User: A tryptophan on a helix, with acidic residues close by, marks this site on a SnoaL-like domain-containing protein.

The target is: MDLITTAEVEAAATRLMTAFAATNTDDYFDCFAPDATFVFHSEPDRLTSRGEYRALWQGWLEDGWRVAGCASSKAHIQIAGPTAVFSHDVKTVIDVAGTKETLHERETIIFTRTESGSVLAVHEHLSPAPASPKENS

The starting minibinder, 87 residues long, is: NINSENLSAKEKREILFEALMKRFGADPDAFKKFLKEREAEDPEVKEFLRIYYGGDDVKVPDFYFFALLRRLLRRFLKYIRKEEKNQ

Computed backbone of the complex, before any changes:
């Protein structure tokens, strides 16, 4: 019985977030299974493979996009056999053609143990966070 | 950079729009005309025009706007290339 462990999910999530924060294309996409799927609020349709997402990502890079900072908070891990649901809040600073923007998003990543024993992401769902509440005046 | 934290959503969108026009070598007026001509039939064009001309009252993530603008600009450039071939 090869249950995925919390420690393995934490390590996989750390690798993914580190590569993303560095805008490291090869390291980032190595975190995903080839047939991984993606649902992004910025895209009208589901992305149906790692290759499809990599092509989109490379287009973003060509258009002047990069990650300038990334911080994870409120991480939660739910183990389901060889699969885990990782969810967290993400504060991402992007640089788009010389203008920095801060994004507040919620992200769910599904990790699974592959036959080779590696832990890879097989699905990512990204949504906008609710607007930050203002402090009481 | 003078306190970019104080830029309004409208100002950020204008800066991004002009930056992408320059990066693609696209004529902003021709692109806007292309969009206006397709507003009735293309939901993404409608959405872009709503956001871009809606000012600071429109609440969408900046990356959503970037991705939408990028998709529409690539459609415009493809359209221009097709029109030039048909001449």
């Amino acid at each position: 019985m090869d249950l995925i462990t919390t420690a393995e999910v934490e390590a996989a999530a750390t690798r993914l977030m580190t590569a993303f924060a560095a805008t490291n294309t090869d390291d980032y996409f190595d975190c995903f299974a080839p047939d991984a799927t993606f649902v992004f609020h910025s895209e009208p349709d589901r992305l149906t493979s790692r290759g499809e997402y990599r092509a989109l990502w490379q287009g973003w890079l060509e258009d002047g996009w990069r990650v300038a900072g990334c911080a994870s908070s409120k991480a939660h891990i739910q183990i389901a056999g060889p699969t885990a649901v990782f969810s967290h809040d993400v504060k991402t600073v992007i640089d788009v053609a010389g203008t920095k923007e801060t994004l507040h998003e919620r992200e769910t990543i599904i990790f699974t143990r592959t036959e080779s024993g590696s832990v890879l992401a097989v699905h990512e769902h990204l949504s906008p966070a609710p607007a930050s509440p203002k402090e009481n005046s | 950079n003078i306190n970019s934290e104080n830029l309004s959503a409208k100002e950020k969108r204008e800066i991004l729009f002009e930056a992408l026009m320059k990066r693609f070598g696209a004529d902003p007026d021709a692109f806007k005309k292309f969009l206006k001509e397709r507003e009735a039939e293309d939901p993404e064009v409608k959405e872009f025009l709503r956001i871009y001309y809606g000012g600071d009252d429109v609440k969408v993530p900046d990356f959503y706007f970037f991705a939408l603008l990028r998709r529409l600009l690539r459609r415009f450039l493809k359209y221009i290339r097709k029109e030039e071939k048909n001449q």

How are its mutants judged?

Model: Each carries one binder substitution and is compared with the running best. All structures and effects on binding are computed, not measured.

User: Leucine in place of Phe63: keep or toss?

Model: Toss; predicted binding worsens sharply. Phe63, on binder helix 4, nestles against the target's Ser42, Trp60, Trp65 and Ile94. With leucine the binder cannot be placed reliably, which suggests that this largely nonpolar pocket needs a broad, flat ring.

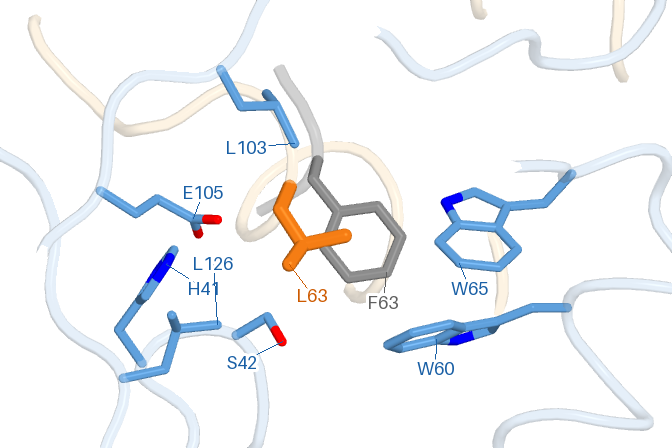
Leucine (orange) in place of Phe63 (gray), with target residues including Trp60 and Trp65 in blue. Only one of the repeated predictions is pictured each time, with dashes for its possible hydrogen bonds; only those that persist from model to model count as bonds in the text.

User: Does binding survive asparagine in place of Asp62?

Model: Yes, and it is predicted to improve greatly. Asp62, on helix 4, holds a negative charge close to the target's Glu101. Asparagine stays against that glutamate and makes a backbone hydrogen bond to it, and relief of the repulsion probably explains the gain. This mutant becomes the running best.

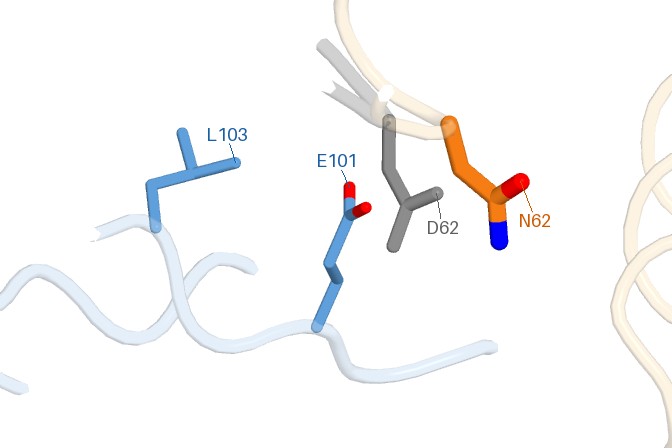
Asparagine in place of Asp62, beside target Glu101 and Leu103.

User: With leucine in place of Tyr64, is binding tightened or loosened?

Model: Seemingly neither, as modelled. On helix 4, tyrosine rests against the target's Ser42, while leucine meets both His41 and Ser42. This loop apparently accepts either side chain, and Tyr64 stays.

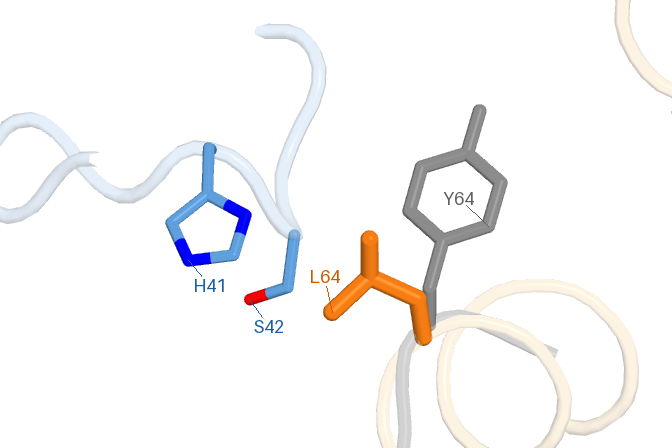
Leucine in place of Tyr64, near target His41 and Ser42.

User: Evaluate the effect on affinity of glutamate in place of Phe63.

Model: Predicted affinity falls steeply. Phenylalanine fills the pocket by the target's Trp60 and Trp65 and makes a backbone hydrogen bond to its Glu101, whereas the mutant has no dependable bound arrangement. Losing the ring and burying a charge are probably both costly, so Phe63 remains.

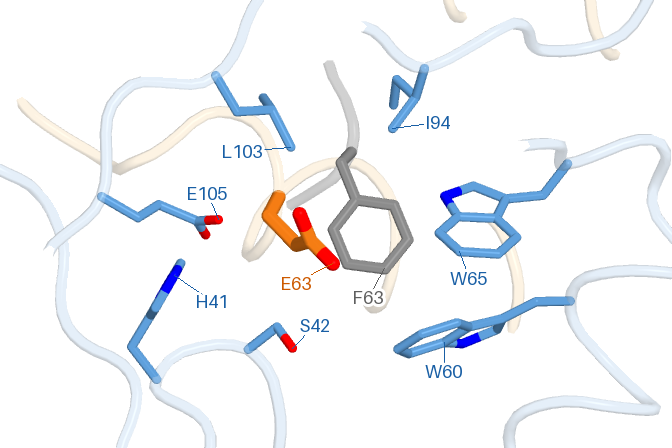
Glutamate in place of Phe63, among target Ser42, Trp60, Trp65 and Ile94.

User: Would you expect isoleucine in place of Phe66 to destabilise the complex?

Model: Yes, severe destabilisation is expected. Phe66, on helix 4, lies across the target's Trp60, Asp63, Trp65 and Val96. Isoleucine yields no trustworthy docking, perhaps because a compact aliphatic side chain cannot span that surface. Phenylalanine is retained.

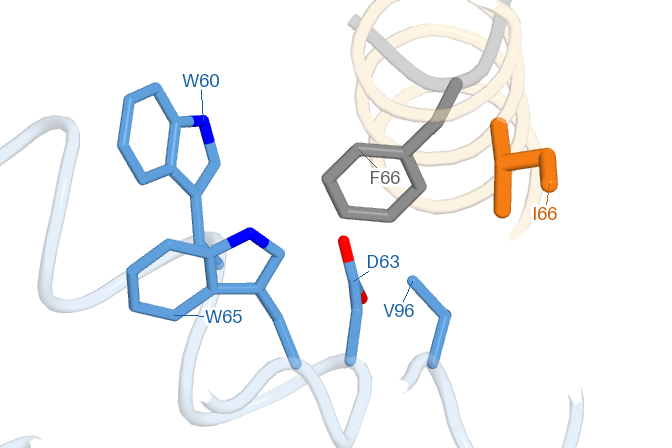
Isoleucine in place of Phe66, with target Trp60, Asp63, Trp65 and Val96.

User: Glutamine in place of Glu44: keep or toss?

Model: Toss; computed binding worsens. Glu44, on helix 3, only grazes the target's Pro44, and glutamine makes no lasting contact. So marginal a change in contact does not explain the loss.

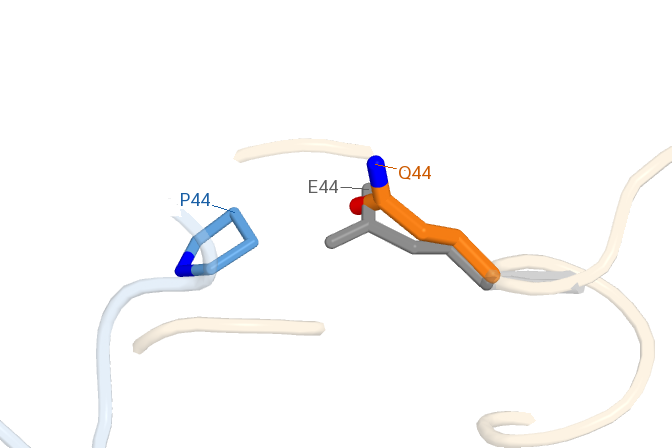
Glutamine in place of Glu44, near target Pro44.

User: Does binding survive histidine in place of Phe24?

Model: Yes, and the prediction improves. Phe24, on helix 1, leans on the target's Asp63, while histidine hydrogen-bonds to it. A polar ring is plausibly the better partner for a carboxylate. Elsewhere, binder Lys12 gains a hydrogen bond to the backbone of target Lys100, and binder Asn62 loses its packing against target Glu101. His24 joins the running best.

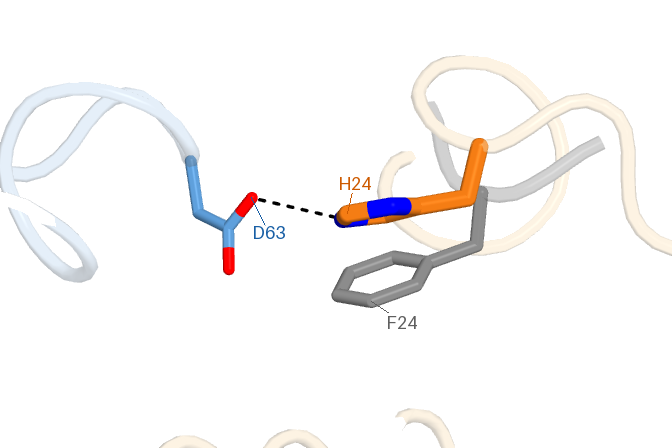
Histidine in place of Phe24, beside target Asp63.

User: With histidine in place of Glu44, is binding tightened or loosened?

Model: Neither, by the look of the prediction. Both side chains merely brush the target's Pro44. Since histidine is tolerated, losing the negative charge seems insufficient to explain the glutamine result. Glu44 stays.

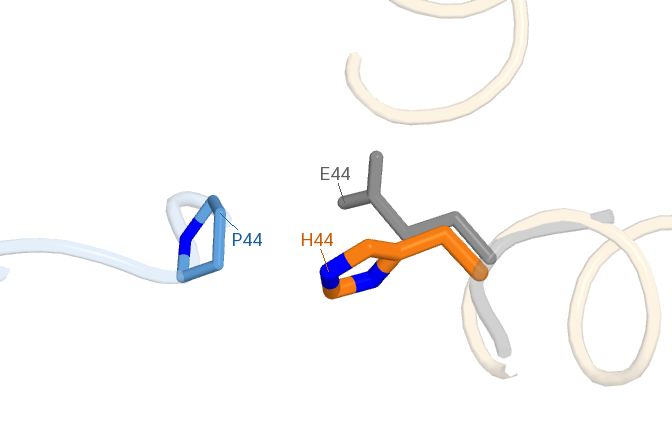
Histidine in place of Glu44, near target Pro44.

User: Evaluate leucine in place of Lys32.

Model: There is no discernible effect on computed affinity. This helix 2 position makes no persistent contact with the target as either residue, which probably accounts for its indifference. The running best keeps lysine.

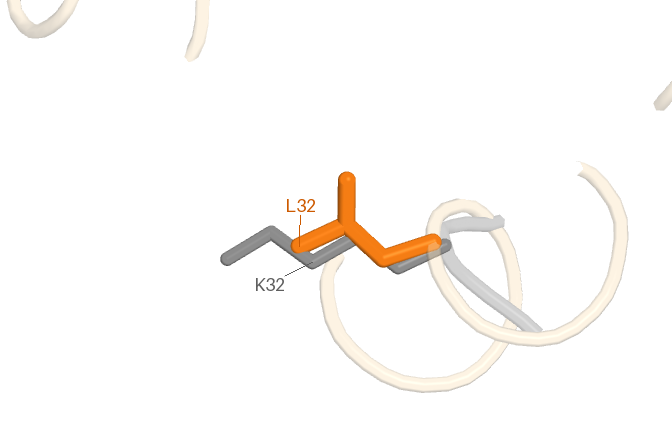
Leucine in place of Lys32, with no target residue close enough to draw.

User: Would you expect isoleucine in place of Leu16 to destabilise the complex?

Model: No, the modelled complex is likely stabilised. Both residues sit against the target's Val96 from helix 1, but in the mutant, binder Lys12 also settles against target Thr99. Isoleucine branches nearer the backbone, which may seat the helix better here. Ile16 is carried forward.

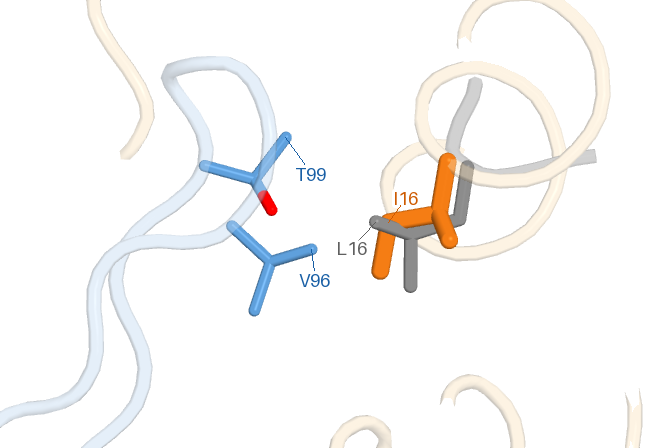
Isoleucine in place of Leu16, beside target Val96 and Thr99.

User: Valine in place of Ile2: keep or toss?

Model: Either; predicted binding is about the same. Ile2, in the binder's opening loop, skims the target's Ala97 and Gly98, and valine skims only Gly98. Such light contact probably contributes little, and Ile2 stays.

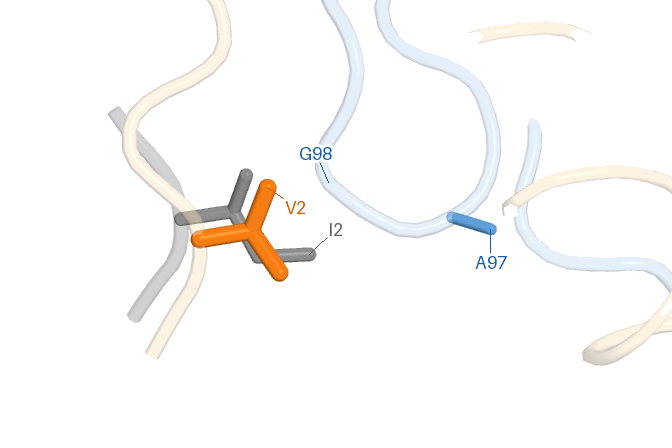
Valine in place of Ile2, near target Ala97 and Gly98.

User: Does binding survive threonine in place of Ile16?

Model: Yes, essentially intact in the prediction. Isoleucine presses on the target's Val96, while threonine only just reaches Val96 and Thr99. Both branch at the beta carbon, unlike leucine, so shape may matter more here than nonpolar bulk. Isoleucine is retained.

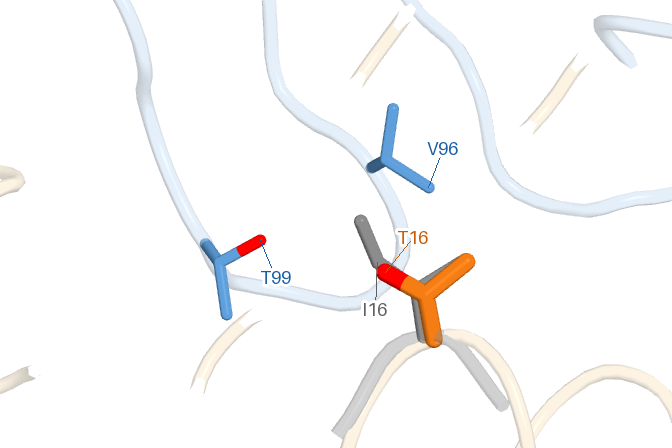
Threonine in place of Ile16, beside target Val96 and Thr99.

User: With glycine in place of Ile16, is binding tightened or loosened?

Model: Greatly loosened, as modelled. Glycine gives up the contact with target Val96, and the losses spread: binder Ile15, Tyr64 and Phe66 part from target Thr99, His41 and Trp60, respectively. With no side chain and a flexible backbone, glycine may unsettle helix 1 and shift the wider interface. Ile16 stays.

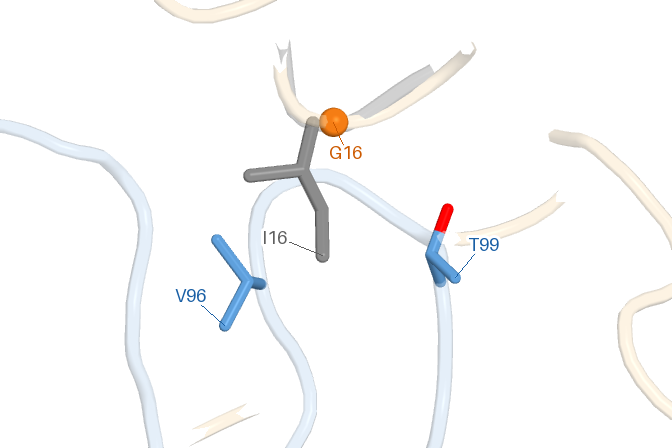
Glycine in place of Ile16, near target Val96 and Thr99.

User: Evaluate the effect of leucine in place of Phe66.

Model: Predicted affinity drops heavily. Leucine still reaches the target's Val96 but misses its Trp60, Asp63 and Trp65. Binder Arg70 also loses its packing against Trp60 and Asp63. Taken with the isoleucine mutant, this suggests that hydrophobicity cannot make up for the ring's reach and shape. Phe66 remains.

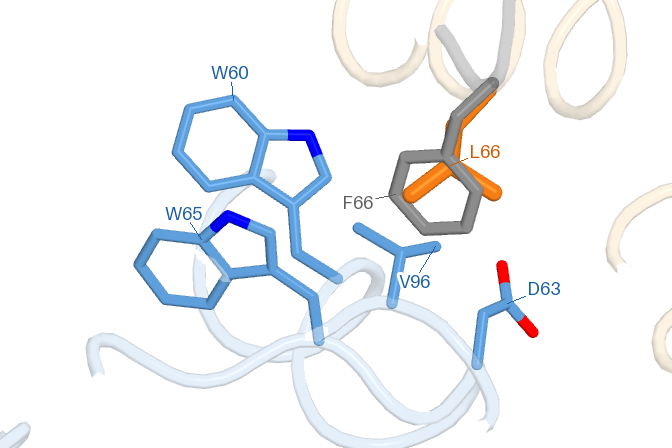
Leucine in place of Phe66, with target Trp60, Asp63, Trp65 and Val96.

User: Would you expect lysine in place of Ile2 to destabilise the complex?

Model: No, stability is expected to stay about the same. Lysine drops the faint contacts with target Ala97 and Gly98, and binder Tyr64 leaves target His41. These contacts appear dispensable, and the running best is unchanged.

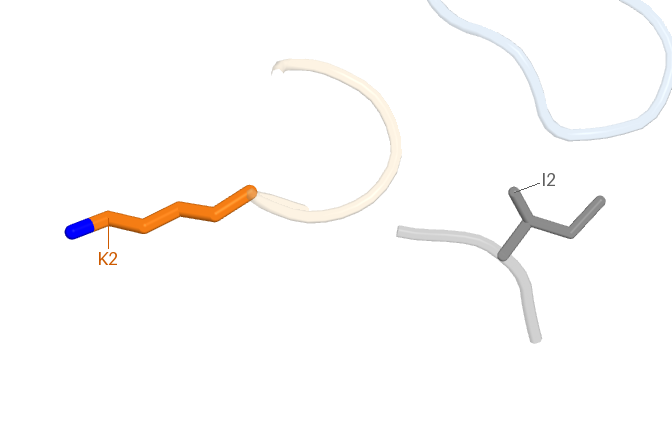
Lysine in place of Ile2, with the old binder laid onto the new pose and no target residue near enough to draw.

User: Threonine in place of Ser4: keep or toss?

Model: Either; computed binding hardly moves. Ser4, in the opening loop, lies against the target's Thr99 and hydrogen-bonds to its Lys100 backbone, whereas threonine only brushes Lys100. A bond from a possibly mobile chain end may be worth little. Ser4 stays.

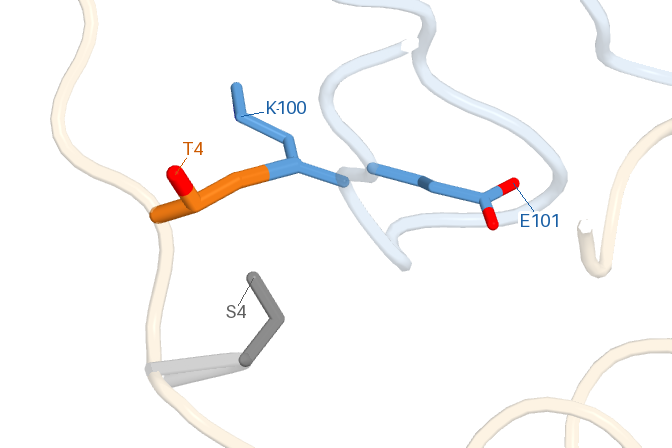
Threonine in place of Ser4, near target Lys100 and Glu101, with the old binder laid onto the new pose.

User: Does binding survive tyrosine in place of Arg70?

Model: Yes, it is predicted to remain intact. Arg70, on helix 4, runs along the target's Gly59, Trp60 and Asp63 and forms a salt bridge with that aspartate. Tyrosine covers the same residues plus Leu56, while binder Arg74 takes up a salt bridge to Asp63, which may compensate. Arg70 is retained.

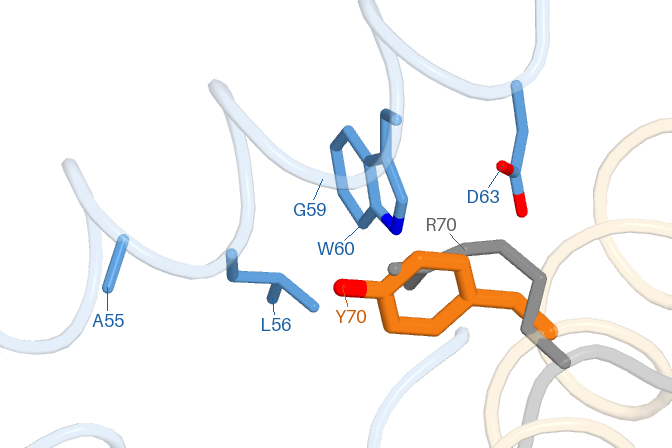
Tyrosine in place of Arg70, with target Leu56, Gly59, Trp60 and Asp63.

User: Which design comes out best overall?

Model: The one with asparagine in place of Asp62, histidine in place of Phe24 and isoleucine in place of Leu16. Its predicted binding is far better than the starting design's, and its interface is modelled with confidence.

Its sequence is: NINSENLSAKEKREIIFEALMKRHGADPDAFKKFLKEREAEDPEVKEFLRIYYGGDDVKVPNFYFFALLRRLLRRFLKYIRKEEKNQ

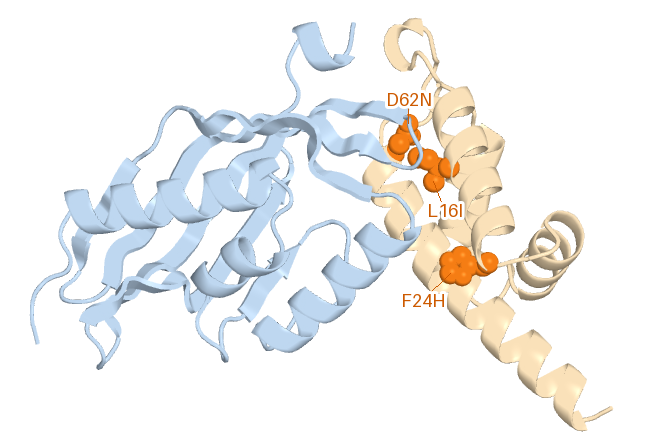
The final complex, with the target pale blue, the binder pale orange and side chains that differ from the start as orange spheres.

User: What does this target want from a binder?

Model: The predictions favor phenylalanines at binder positions 63 and 66, set against the target's Trp60 and Trp65. Around that core, they favor neutral asparagine at 62 beside target Glu101, hydrogen-bonding histidine at 24 for target Asp63, and a beta-branched residue at 16 by target Val96. Position 70 accepts arginine or tyrosine along the target's helix. Binder Arg23 and Arg71 also meet the acidic rim, though no mutant tests them, while positions 2, 4, 32 and 64 tolerate the substitutions tried.

The predictions argue against aliphatic replacements for either core phenylalanine, an acid at 62 or 63, glycine at 16 and, for unclear reasons, glutamine at 44.